# Antibody changes against a TfoX C-terminal domain

The target is a TfoX C-terminal domain-containing protein from Planctomycetota.

Target sequence: MLTWACVGESSMSSKIRMLRNIGPLSSRWLRDAGLIFVDQLRSLGPVAVYQLLQSKGYPVSRNLLWALAAGLQDRDWRELTLDEKSQLEKQLLE

Starting antibody Fv, each chain numbered sequentially: VH: EVQLVESGGGVVQPGGSLRLSCVASGFTVRNHIMNWVRQAPGKGLEWVAFVTPDFGFKYYAESVRGRFTISRDDSKNTVFLQMDSLRPEDTAIYYCAKNADPDPRQGGGFVFEHWGQGTLVTVSS VL: QSALTQPASVSGSPGQSITISCTGTTSDVLNYDYVSWYQQHPGKAPKAIIFDVSKRPSGISNRFSGSKFGNTASLTISGLQAEDEADYYCAADASNTPILFGGGTKVTVL

All structures and binding effects here are computational predictions, not laboratory measurements.

## Candidate 1

Heavy Pro53 grazes target Ala33 and Gly34, and light Ser95 grazes target Lys15 and Arg17. How do heavy p.Pro53Arg and light p.Ser95Asn compare with this starting baseline?

Prediction: The modelled interaction gets weaker. Light Asn95 hydrogen-bonds to target Arg17, but heavy Arg53 lies against target Ala33 and Lys56, where like charges may repel.

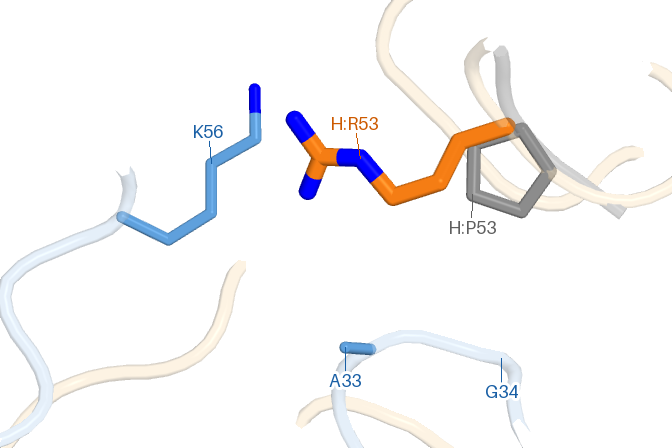
Heavy p.Pro53Arg (old side chain gray, new orange) beside target Ala33, Gly34 and Lys56 (blue). Dashes in these pictures mark polar contacts in a single prediction; a bond that most other predictions lack is treated as absent in the text.

## Candidate 2

Heavy Phe55 rests on target Leu44, while heavy Gly107 brushes target Arg28 and Asp32. What follows from heavy p.Phe55Tyr and p.Gly107Pro?

Prediction: Predicted affinity is higher, and both changes enter the baseline. Heavy Tyr55 keeps the old contact, Pro107 meets target Trp29, and heavy Pro53 settles against target Gly34. Proline may stiffen CDR-H3, though neither change is isolated.

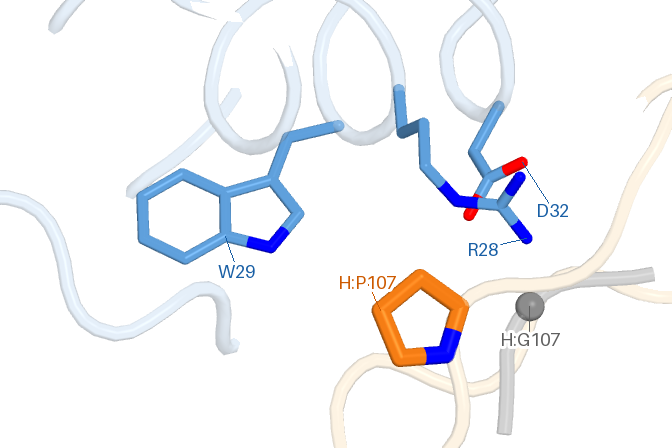
Heavy p.Gly107Pro with target Arg28, Trp29 and Asp32.

## Candidate 3

Heavy Pro53 touches target Gly34, and light Asp52 forms a salt bridge with target Arg28. How do heavy p.Pro53Leu and light p.Asp52Asn fare?

Prediction: The candidate ranks worse. Heavy Leu53 shifts to target Ala33, and neutral light Asn52 holds no lasting contact. The lost charge pair is a plausible cost.

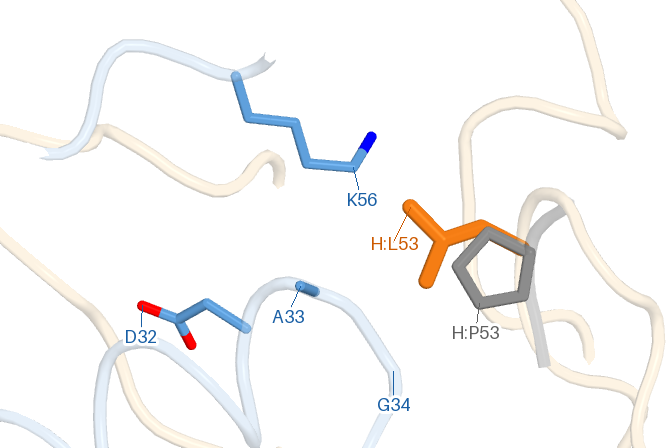
Heavy p.Pro53Leu with target Asp32, Ala33, Gly34 and Lys56.

## Candidate 4

Heavy Phe57 covers target Gln40, Ser43 and Leu44; heavy Phe110 leans on target Arg31. What about heavy p.Phe57Tyr with p.Phe110Leu?

Prediction: This candidate is predicted to bind far worse, and its placement is uncertain. The added hydroxyl may fit poorly, or leucine may offer arginine too little flat surface.

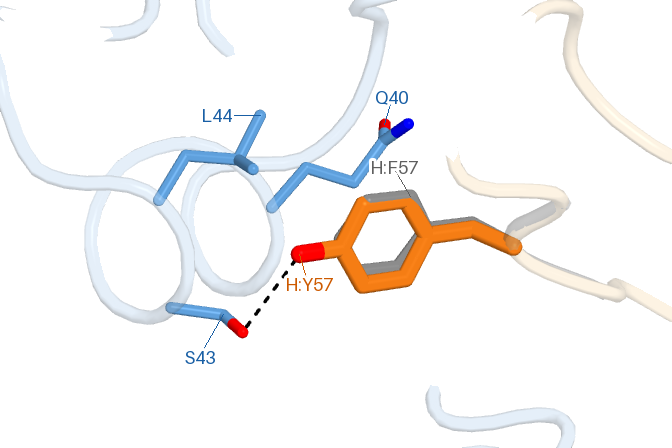
Heavy p.Phe57Tyr with target Gln40, Ser43 and Leu44.

## Candidate 5

Heavy Tyr59 touches target Met12, Phe37 and Gln40 and hydrogen-bonds to Asp39. Light Tyr34 lies against target Arg28 and Arg31. What do heavy p.Tyr59Phe and light p.Tyr34Arg do?

Prediction: Predicted affinity is lower. Heavy Phe59 loses the hydrogen bond, and light Arg34 brings positive charge near target Arg17 and Arg31. Either could outweigh a new salt bridge between heavy Arg65 and target Glu9.

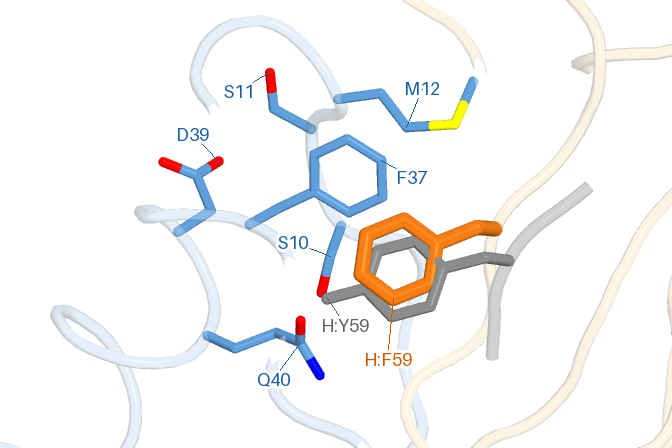
Heavy p.Tyr59Phe with target Met12, Phe37, Asp39 and Gln40.

## Candidate 6

Heavy Asp54 pairs with target Lys56, and light Asp93 with target Lys15, Arg17 and Arg31. What is the effect of heavy p.Asp54Glu and light p.Asp93Phe?

Prediction: The modelled interaction gets much weaker, with no reliable binding geometry. Glutamate keeps its charge, whereas phenylalanine cannot form salt bridges, making the light change the likelier cause.

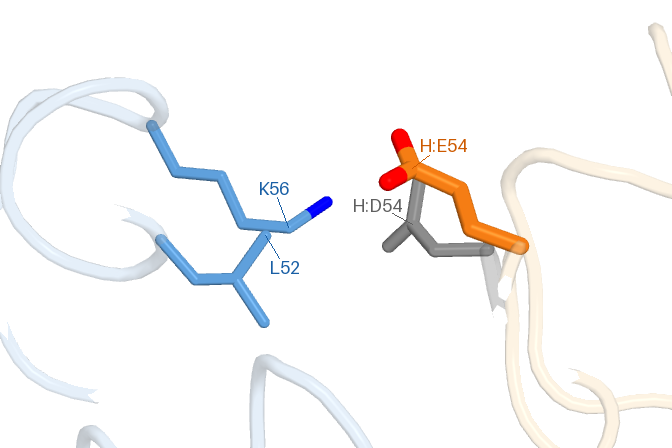
Heavy p.Asp54Glu, overlaid on the baseline pose, with target Leu52 and Lys56.

## Candidate 7

At those same salt-bridging aspartates, how does heavy p.Asp54Glu fare with light p.Asp93Leu?

Prediction: It ranks far worse, again without a dependable placement. Leucine is smaller than phenylalanine but equally uncharged, so it probably leaves the target's basic cluster unsatisfied.

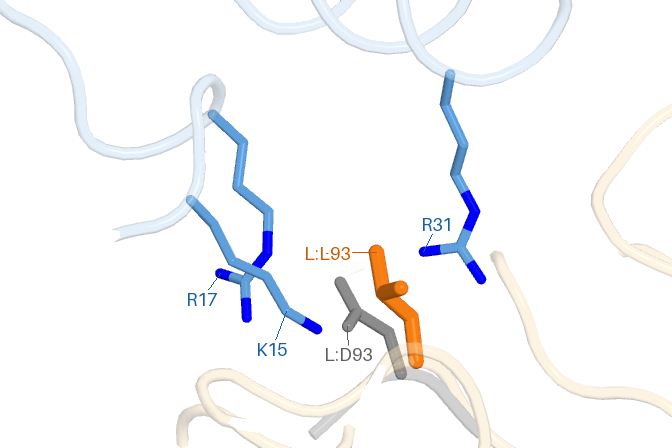
Light p.Asp93Leu, overlaid on the baseline pose, with target Lys15, Arg17 and Arg31.

## Candidate 8

What if those salt-bridging positions take heavy p.Asp54Glu and light p.Asp93Pro?

Prediction: Predicted affinity is far lower, and the complex is unresolved. Proline removes the charge and may distort CDR-L3. Because these candidates all share heavy Glu54, its extra length could also be responsible.

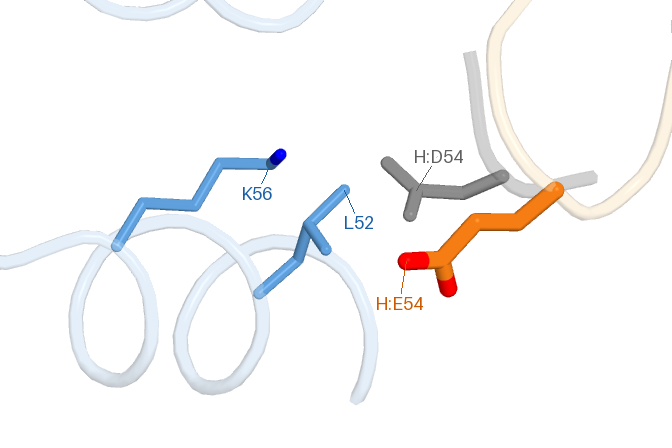
Heavy p.Asp54Glu, overlaid on the baseline pose, with target Leu52 and Lys56.

## Candidate 9

Heavy Phe50 contacts target Ile36, and heavy Pro104 sits against the target loop at Gly57 and Tyr58. Where do heavy p.Phe50Gln and p.Pro104Leu lead?

Prediction: The modelled interaction becomes much weaker. Heavy Leu104 keeps the loop contacts, but Gln50 only skims target Ile36, and heavy Tyr59 loses its hydrogen bond to target Asp39. Polar glutamine probably covers isoleucine poorly.

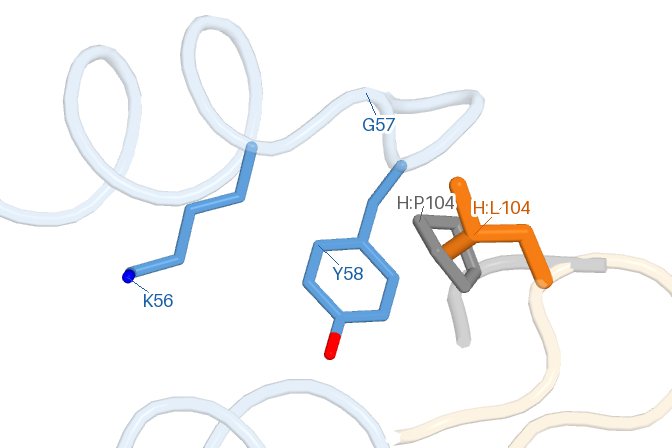
Heavy p.Pro104Leu with target Lys56, Gly57 and Tyr58.

## Candidate 10

Heavy Phe50 and Pro53 meet target Ile36 and Gly34, respectively. How do heavy p.Phe50Arg and p.Pro53Met compare?

Prediction: The pair is predicted to bind far worse, with no trustworthy arrangement. A charge beside nonpolar target Ile36 may be costly, as may losing proline's constraint on CDR-H2.

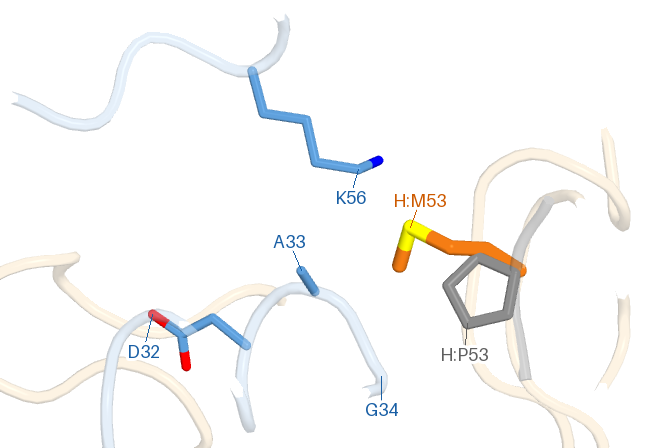
Heavy p.Pro53Met, overlaid on the baseline pose, with target Asp32, Ala33, Gly34 and Lys56.

## Candidate 11

Heavy Gly108 makes a backbone hydrogen bond to target Asp32, and heavy Phe110 touches target Arg31. What comes of heavy p.Gly108Thr and p.Phe110Trp?

Prediction: The candidate ranks better and becomes the baseline. Heavy Thr108 retains the bond, Trp110 spans target Arg31 and Ile36, and heavy Phe50 reaches target Phe37. The larger ring may fill this site more fully, although threonine could contribute too.

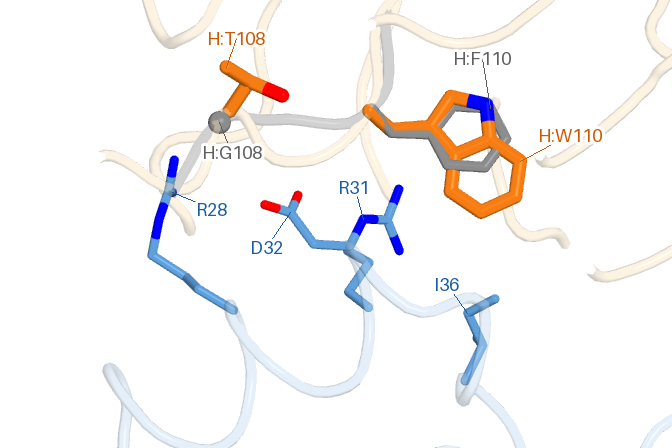
Heavy p.Phe110Trp and p.Gly108Thr with target Arg28, Arg31, Asp32 and Ile36.

## Candidate 12

Heavy Tyr55 touches target Leu44 and Leu52, while light Tyr32 hydrogen-bonds to target Arg17. What happens with heavy p.Tyr55Glu and light p.Tyr32Phe?

Prediction: Predicted affinity is about the same, so the baseline stands. Neither new residue keeps a stable contact, and heavy Asp54 loses its salt bridge. New hydrogen bonds from heavy Thr108 to target Asp32 and heavy Trp110 to the target Arg31 backbone may compensate.

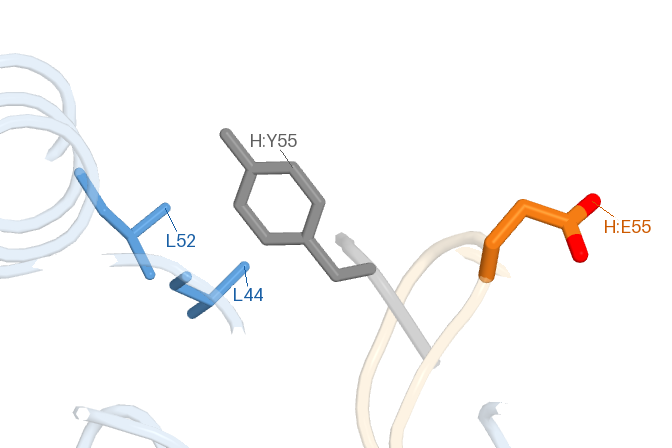
Heavy p.Tyr55Glu with target Leu44 and Leu52.

## Candidate 13

Heavy Thr52 sits against target Gly34, and light Thr97 makes a backbone hydrogen bond to target Lys15. How do heavy p.Thr52Phe and light p.Thr97Asn fare?

Prediction: They rank far worse, leaving the binding geometry in doubt. The close approach to glycine may suit only a compact, neutral residue, and asparagine might reshape CDR-L3.

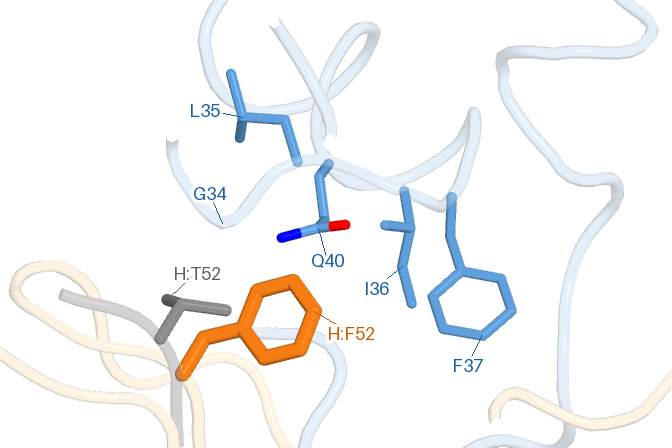
Heavy p.Thr52Phe with target Gly34, Ile36, Phe37 and Gln40.

## Candidate 14

Heavy Thr52 again starts against target Gly34, and light Pro98 has a backbone hydrogen bond to target Arg31. What about heavy p.Thr52Asp with light p.Pro98Leu?

Prediction: The modelled interaction is much weaker, and no convincing placement emerges. Aspartate may bury an unpaired charge, while leucine may loosen the backbone that holds target Arg31.

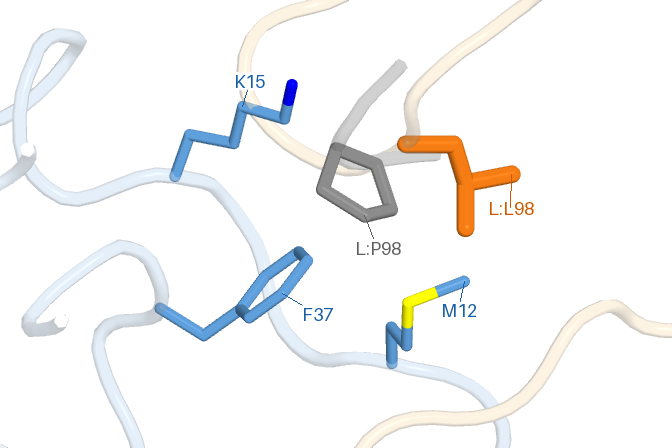
Light p.Pro98Leu, overlaid on the baseline pose, with target Met12, Lys15 and Phe37.

## Candidate 15

Heavy Phe57 lies along the target helix bearing Gln40, Ser43 and Leu44; light Tyr34 meets target Arg28 and Arg31. What do heavy p.Phe57Thr and light p.Tyr34Trp bring?

Prediction: This pair is predicted to bind worse. Heavy Thr57 only grazes target Gln40, light Trp34 keeps just target Arg31, and light Pro98 loses its backbone bond. Reduced coverage probably contributes.

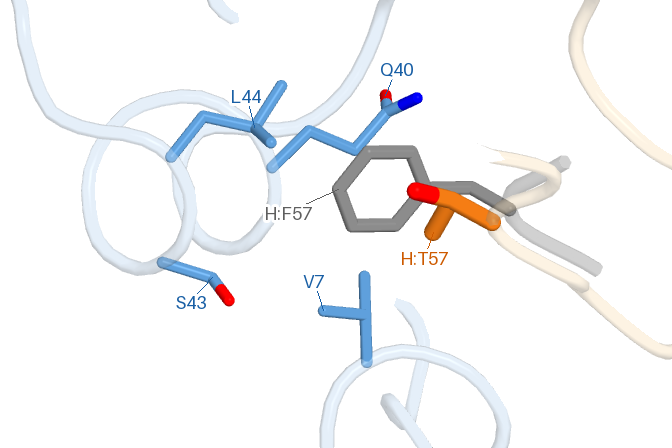
Heavy p.Phe57Thr with target Gln40, Ser43 and Leu44.

## Candidate 16

Heavy Pro102 touches target Asp32, while light Asn31 has no persistent contact. What results from heavy p.Pro102Leu and light p.Asn31Asp?

Prediction: The modelled interaction gets stronger, and both changes are kept. Heavy Leu102 reaches target Asp32, Ala33 and Lys56, and heavy Trp110 gains a backbone hydrogen bond to target Asp32. Leucine's reach may help. Light Asp31 still makes no lasting contact but could attract the basic surface from a distance.

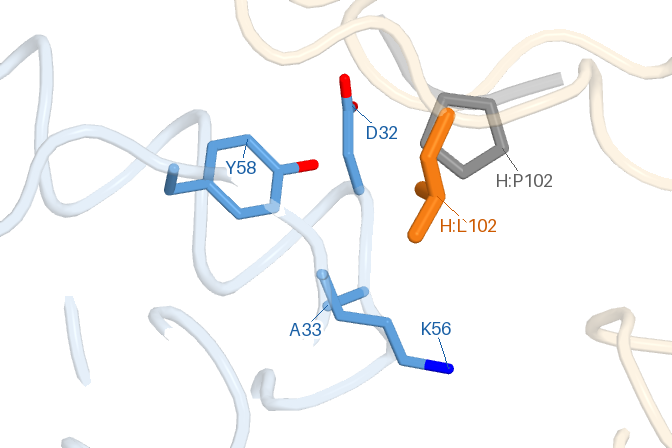
Heavy p.Pro102Leu with target Asp32, Ala33, Lys56 and Tyr58.

## The final design

Candidate 16 is the best overall, ranking far better than the start, with a confidently modelled interface. It carries heavy p.Phe55Tyr, p.Pro102Leu, p.Gly107Pro, p.Gly108Thr and p.Phe110Trp, plus light p.Asn31Asp.

Final sequence: VH: EVQLVESGGGVVQPGGSLRLSCVASGFTVRNHIMNWVRQAPGKGLEWVAFVTPDYGFKYYAESVRGRFTISRDDSKNTVFLQMDSLRPEDTAIYYCAKNADLDPRQPTGWVFEHWGQGTLVTVSS VL: QSALTQPASVSGSPGQSITISCTGTTSDVLDYDYVSWYQQHPGKAPKAIIFDVSKRPSGISNRFSGSKFGNTASLTISGLQAEDEADYYCAADASNTPILFGGGTKVTVL

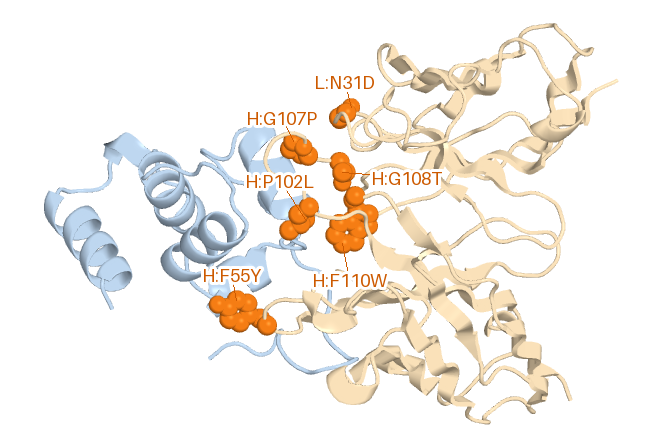
The final complex, with the target pale blue, the antibody pale orange and changed side chains as orange spheres.

## What this target wants

Changes came in pairs, so preferences at single positions are inferences. The predictions favor acidic partners for the target's basic residues: light Asp93 for Lys15, Arg17 and Arg31, and light Asp52 for Arg28.

They also favor aromatic coverage, with heavy Phe50 and Trp110 at target Ile36, heavy Phe57 at target Leu44, heavy Tyr59 at target Phe37 and Asp39, and light Tyr34 at target Arg28 and Arg31. Heavy Thr52 and Pro53 appear to suit the close fit at target Gly34. In CDR-H3, the preferred combination includes nonpolar heavy Leu102 and Pro107 and backbone hydrogen bonds to target Asp32, while light Thr97 and Pro98 supply backbone bonds in CDR-L3. Heavy position 55 and light position 32 seem more tolerant.

The predictions argue against removing the light chain's salt-bridging aspartates, adding positive charge near the target's lysines and arginines, putting polar residues at heavy position 50, and placing bulk or charge at heavy position 52.